Our target is a DUF5615 domain-containing protein from Actinomycetota: MRLLLDANLSPRGVAVKLRASGHDVLALAEAPALEGLSDPQVLELATAEERVLVTRNSRDFAPLAREWAEAQRPHAGLILIWTLDHSRFAEIVVGIERYLERWPSQKQWRGLTVAF

Our starting binder is a nanobody, numbered sequentially rather than by an antibody scheme: EVQLVESGGGQVETGGSLRLSCQASGSISGIIFMAWFRQRPGKEREFVATILMKSNFETYGSSVKGRFTISRDNAKSTVYLQMNSLKPEDTAVYYCYALKGGTPSWGQGTQVTVSS

Here is the predicted structure of the unmutated complex.
Amino acid sequence: MRLLLDANLSPRGVAVKLRASGHDVLALAEAPALEGLSDPQVLELATAEERVLVTRNSRDFAPLAREWAEAQRPHAGLILIWTLDHSRFAEIVVGIERYLERWPSQKQWRGLTVAF
Amino acid sequence: EVQLVESGGGQVETGGSLRLSCQASGSISGIIFMAWFRQRPGKEREFVATILMKSNFETYGSSVKGRFTISRDNAKSTVYLQMNSLKPEDTAVYYCYALKGGTPSWGQGTQVTVSS
């Protein structure tokens, strides 16, 4: 699965484990050439790259997802993390992987928003 | 292993143009994006432009937006930086950058000198 991890997700705690499971992960925390993107730009980037966006900044991204849905503009998939702080690496990875197992095809994620 | 070779640097007068090239070789499958950075005399290395290999999504540093254009050859792993309306403050060593799976690769750099 092609993923984009927002900057508030740990590269060592989350991205490395997802890559070990065979996912293609772009982690913004590892990409200085992509520093300073706004939340709308991060959603645009993930959508253009056909990557499921994973973020702990659910309060900012949930309204953006709603705006896109109202505009009939599908994103490439969005996983919102509401209840787990940054340091809960194993629980974050398990939660992400459970959704990826439920929808194992990249195209299934078009316009799909999920949360945990 | 990704190897990057820059070319196209040189001297140009203020207001002039140059085009830089960066050719990627080695294990180039799976490169997520390529980018240009620069290091001006006495300064830290700074972001110039990025292109995502799947979508051709482009981002630019604020000091170069509107003057520089990043592009790529779809048939080859080569990216270009078209630099227009050059100013003396654009004088720097320009470095090619590639990100694959969280692993960065850097070119050796090419000198650009803009004279008054």

All the structures and effects here are computed, not measured in an experiment.

We begin with L52R in CDR2, plus G101Q and G102Y in CDR3. The binder's L52 rests against target L45 and E49, G101 hydrogen-bonds through its backbone to target R19, and G102 grazes target R19 and E30. Predicted binding is sharply reduced, so the starting design remains our reference, the best so far. No reliable complex emerges. Placing a charge beside target L45 may be costly, but we cannot separate the changes.

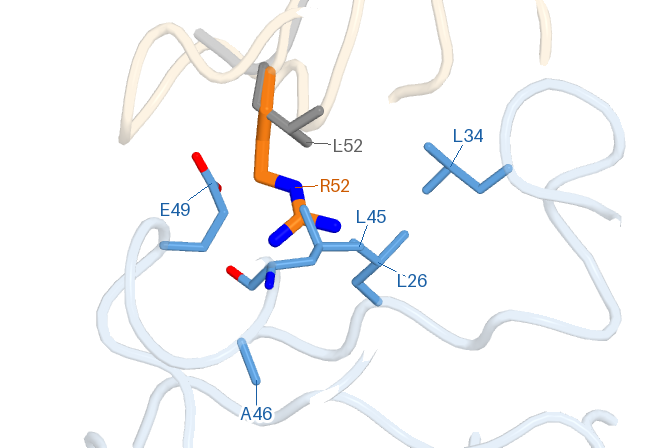
L52R is overlaid on the earlier pose near target L26, L34, L45 and E49, with the old side chain gray, the new one orange and target residues blue. Dashes in these pictures mark polar contacts in a single prediction; the text counts only contacts that most of the models share.

Next come I32L in CDR1, S55T in CDR2 and G101I. The binder's I32 touches target L26, S55 meets target A48 and hydrogen-bonds to E49, and G101 bonds to target R19. This mutant has greatly reduced predicted binding and no dependable placement. Even conservative changes alter shape, which might matter here, as might losing glycine's flexibility.

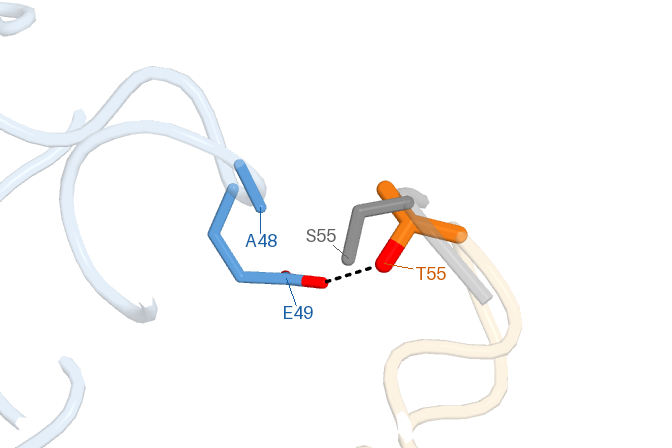
S55T is shown beside target A48 and E49.

Now take F33W in CDR1, with L52Q and K54A in CDR2. The binder's F33 lies on the target loop at A31, A33 and L34, L52 meets target L45 and E49, and K54 forms a salt bridge with target E50. Again, predicted binding is much reduced. The binding geometry is uncertain, and added bulk, added polarity or the missing charge could each contribute.

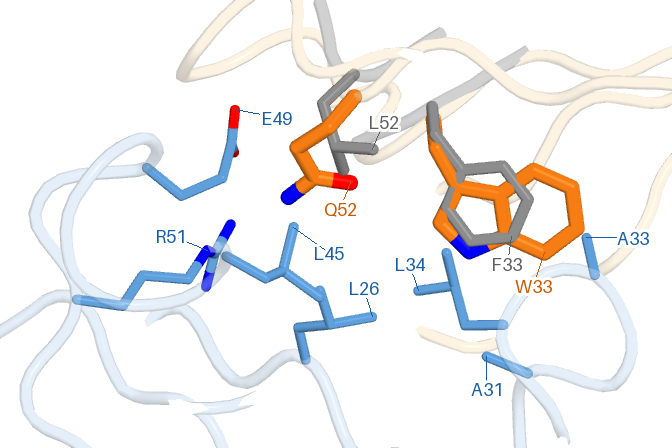
F33W and L52Q are overlaid on the earlier pose near target A31, A33, L34, L45 and E49.

What about L52D alone, replacing the leucine against L45 and E49 of the target helix? Predicted binding is severely reduced. We get no trustworthy pose, but a carboxylate plausibly suits neither the greasy leucine nor the negative glutamate facing it.

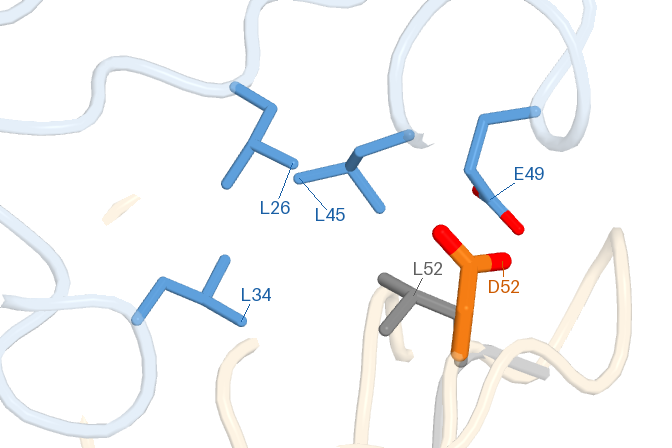
L52D is overlaid on the earlier pose among target L26, L34, L45 and E49.

K54R changes the lysine that pairs with target E50 and lies against target E49 and the positively charged R2. Predicted binding is improved, and this mutant becomes the reference. Arginine keeps the salt bridge and stays near R2. Its broader charged group may meet E50 more favorably, though such similar contacts do not really explain the gain.

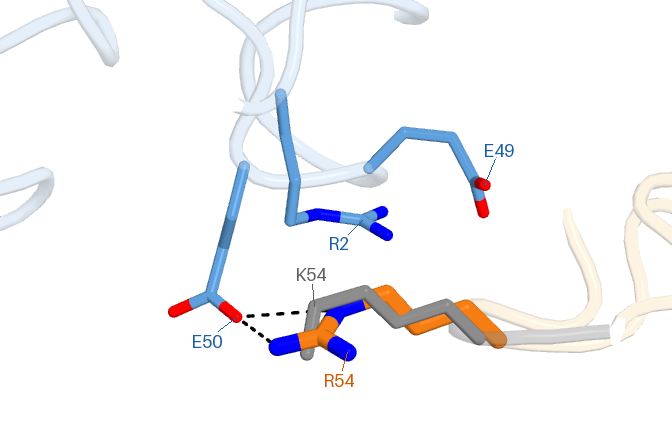
K54R is shown with target R2, E49 and E50.

At the same position, R54M exchanges that partner of target E50 for a long, neutral side chain. The result is reduced predicted binding, so arginine stays. Methionine touches target E49 and E50 but cannot form a salt bridge, suggesting that the charge is useful despite the target's nearby R2.

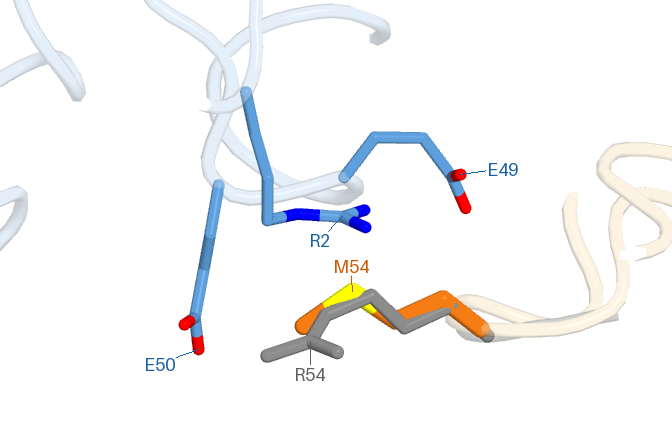
R54M is shown with target R2, E49 and E50.

Further along CDR2, F57Y adds a hydroxyl to a ring resting on target E44 and L45. Predicted binding is essentially unchanged, and the reference stands. Tyrosine retains the L45 contact without the one to E44, and its hydroxyl appears to offer nothing extra.

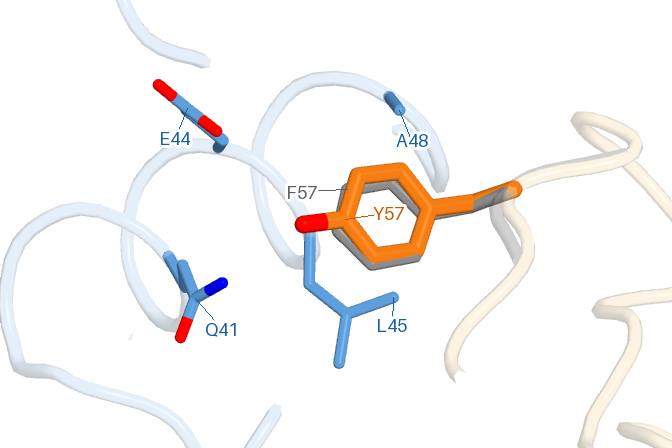
F57Y is shown near target Q41, E44, L45 and A48.

In CDR3, L99F enlarges a residue that only brushes target L26. This leaves predicted binding about the same, so it is not kept. The ring reaches target L26 and E30, while the binder's framework F37 loses contact with target P32. Perhaps gain and loss cancel.

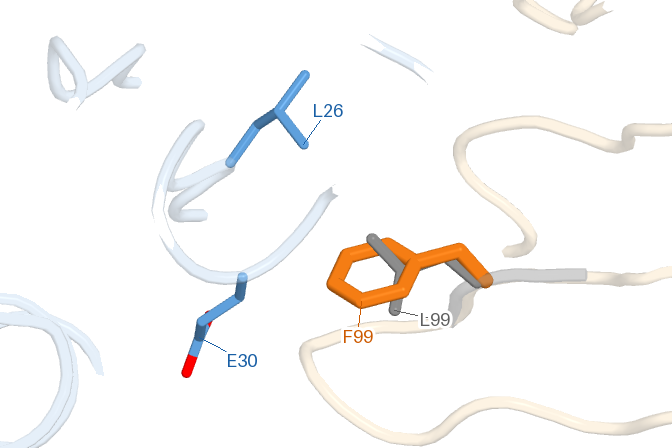
L99F is shown beside target L26 and E30.

With F57I, a branched side chain replaces the ring against target E44 and L45. We see no real change in predicted binding, and F57 stays. Isoleucine also touches L45, so hydrophobic contact there seems sufficient, with or without a ring.

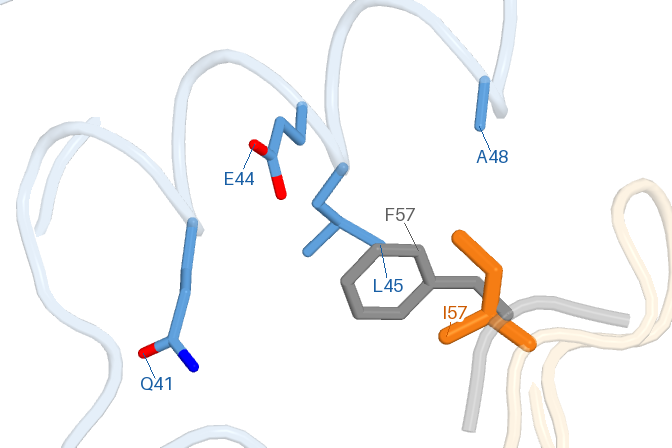
F57I is shown near target Q41, E44, L45 and A48.

G101N adds an amide where the reference's glycine just skims target R19. Predicted binding is effectively unchanged, and we keep glycine. Asparagine makes equally faint contact, which probably explains why it matters so little.

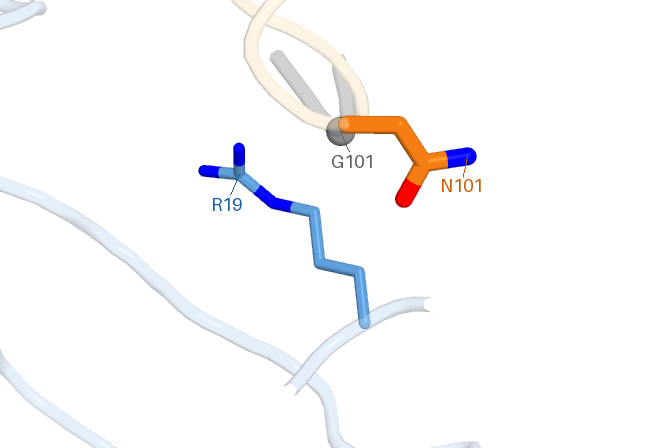
G101N is shown beside target R19.

Now consider S55N. This serine sits against target A48 and hydrogen-bonds to target E49 through both side chain and backbone. Predicted binding is reduced by a wide margin. Asparagine's larger polar group may fit poorly against the helix, although without a credible complex we have no contacts to check.

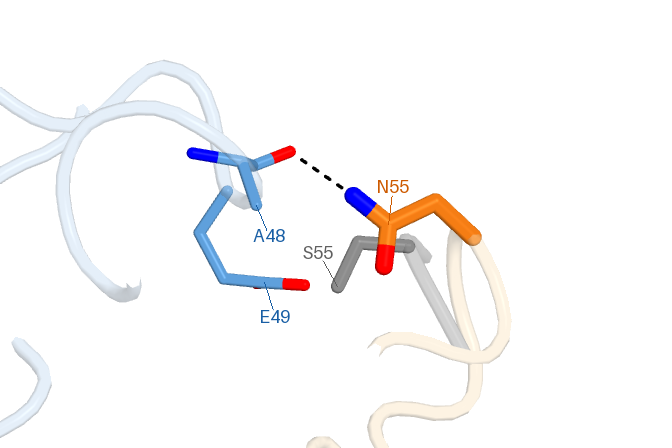
S55N is shown with target A48 and E49.

L52F puts an aromatic ring in place of the leucine on target L45 and E49. Predicted binding is greatly improved, giving us a new reference that also carries R54. Phenylalanine keeps those neighbors and reaches target L26 on a strand and L34 on a loop. It likely fills the hydrophobic space among these leucines better, outweighing the loss of the binder's T50 contacts with target A33 and L34, including a hydrogen bond.

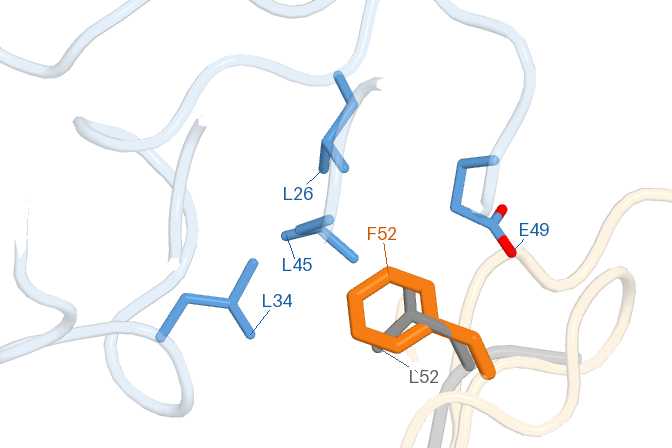
L52F is shown among target L26, L34, L45 and E49.

The next mutant combines M53I and S55I in CDR2 with L99Y. The binder's M53 has no stable target contact, S55 touches target A48 and bonds to E49, and L99 grazes target L26 and A31. Together they give improved predicted binding, and all three enter the reference.

Y99 lies against target L26 and E30 and hydrogen-bonds to target R19, E30 and the A27 backbone. I55 rests on target A48 and E49 without serine's bonds, while I53 remains unengaged. Elsewhere, the binder's T50 regains its bond to the target A33 backbone and the G102 backbone bonds to target E30, though R54 and F57 lose contact with target E49 and E44, respectively. Tyrosine's polar network is an attractive explanation, but no mutant isolates it.

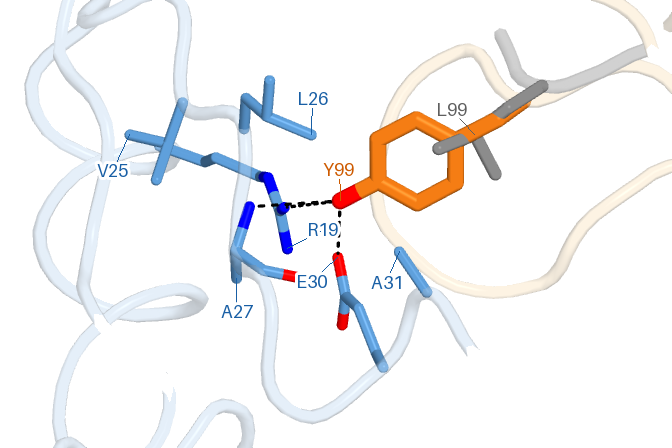
L99Y is shown with target R19, L26, A27 and E30.

We turn to I32F, F52V and G102L. In the reference, I32 touches target L26, F52 spans the target's leucine cluster, and the G102 backbone bonds to target E30. Predicted binding is strongly reduced. The nanobody shifts: F32 reaches target L4, L26, L34, L45 and E49, while V52 hardly meets the cluster. L102 leans on target R19, and Y99 loses its bond to that arginine. A ring supplied from position 32 apparently cannot rescue this combination, even with a new salt bridge from R54 to target E49.

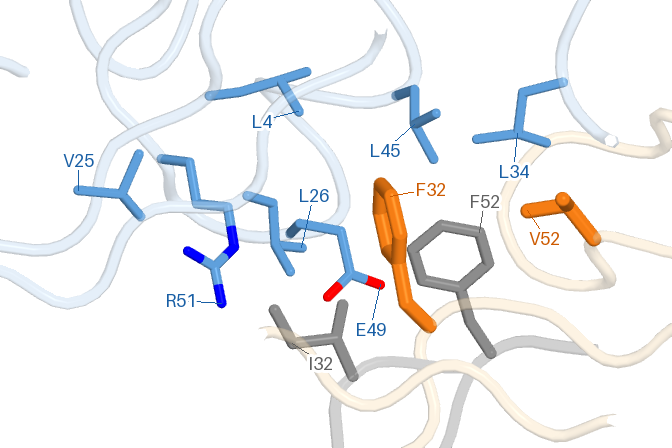
I32F and F52V are shown among target L4, L26, L34, L45 and E49.

Another mutant brings R54N, I55F and G102R. The old residues supply, respectively, the salt bridge to target E50, contact with target A48 and E49, and the backbone bond to target E30. Here predicted binding is far below the reference's, and the nanobody cannot be placed reliably. Losing the salt bridge would fit what we saw with R54M, but crowding at either other position is also possible.

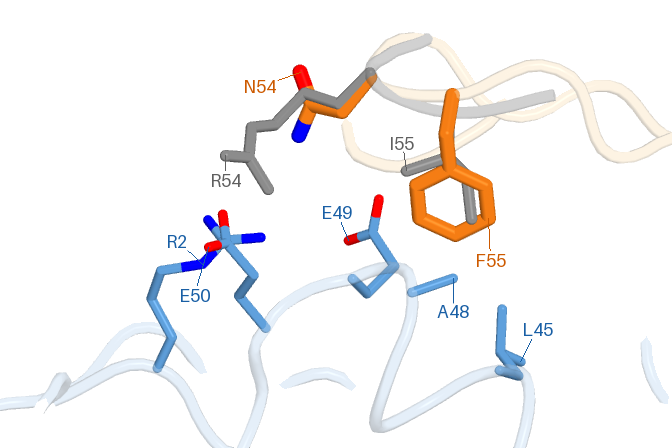
I55F and R54N are overlaid on the earlier pose near target R2, A48, E49 and E50.

Then we have F57E, Y99I and G101Y. The binder's F57 covers target L37 and L45, Y99 bonds to target R19, A27 and E30, and G101 lightly touches target R19, V25 and E30. Predicted binding is heavily reduced, with no convincing arrangement of the pair. Charge against leucines, the loss of tyrosine's hydroxyl and extra loop bulk are all plausible causes.

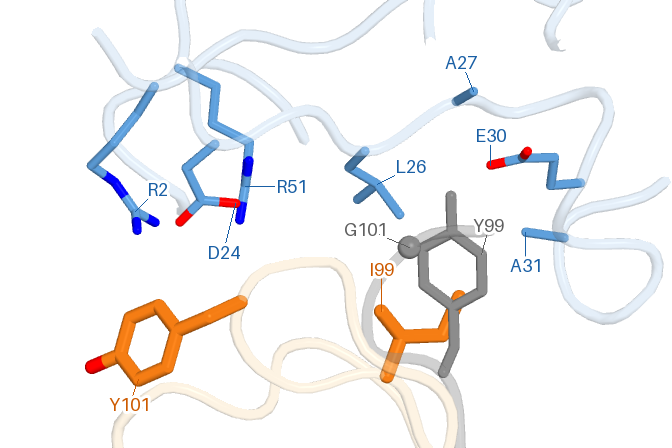
Y99I and G101Y are shown near target D24, L26, A27, E30 and A31.

Our best design therefore carries L52F, M53I, K54R, S55I and L99Y, with a confidently modelled interface and predicted binding greatly improved over the start: EVQLVESGGGQVETGGSLRLSCQASGSISGIIFMAWFRQRPGKEREFVATIFIRINFETYGSSVKGRFTISRDNAKSTVYLQMNSLKPEDTAVYYCYAYKGGTPSWGQGTQVTVSS

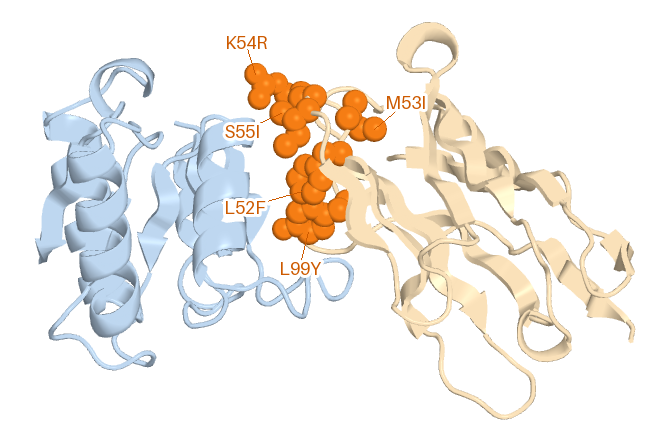
The whole final complex shows the target in pale blue and the binder in pale orange, with side chains that differ from the start as orange spheres.

So what does this target want? Most clearly, the predictions favor phenylalanine at binder position 52, among target L26, L34 and L45, and arginine at 54, paired with target E50. They also favor a combination with tyrosine at 99, bonding to target R19, A27 and E30, and isoleucine at 55 against the helix. Position 57 accepts phenylalanine, tyrosine or isoleucine on target L45. Around these, the best design keeps I32 on target L26, and F33, F37, F47 and T50 at the target's A33 loop, though none is tested alone.

The predictions argue against aspartate at 52, asparagine at 55 and removing the charge at 54. Other polar or smaller residues at 52, an acid at 57, and bulky residues at 101 or 102 also look risky, but that evidence comes only from combined changes.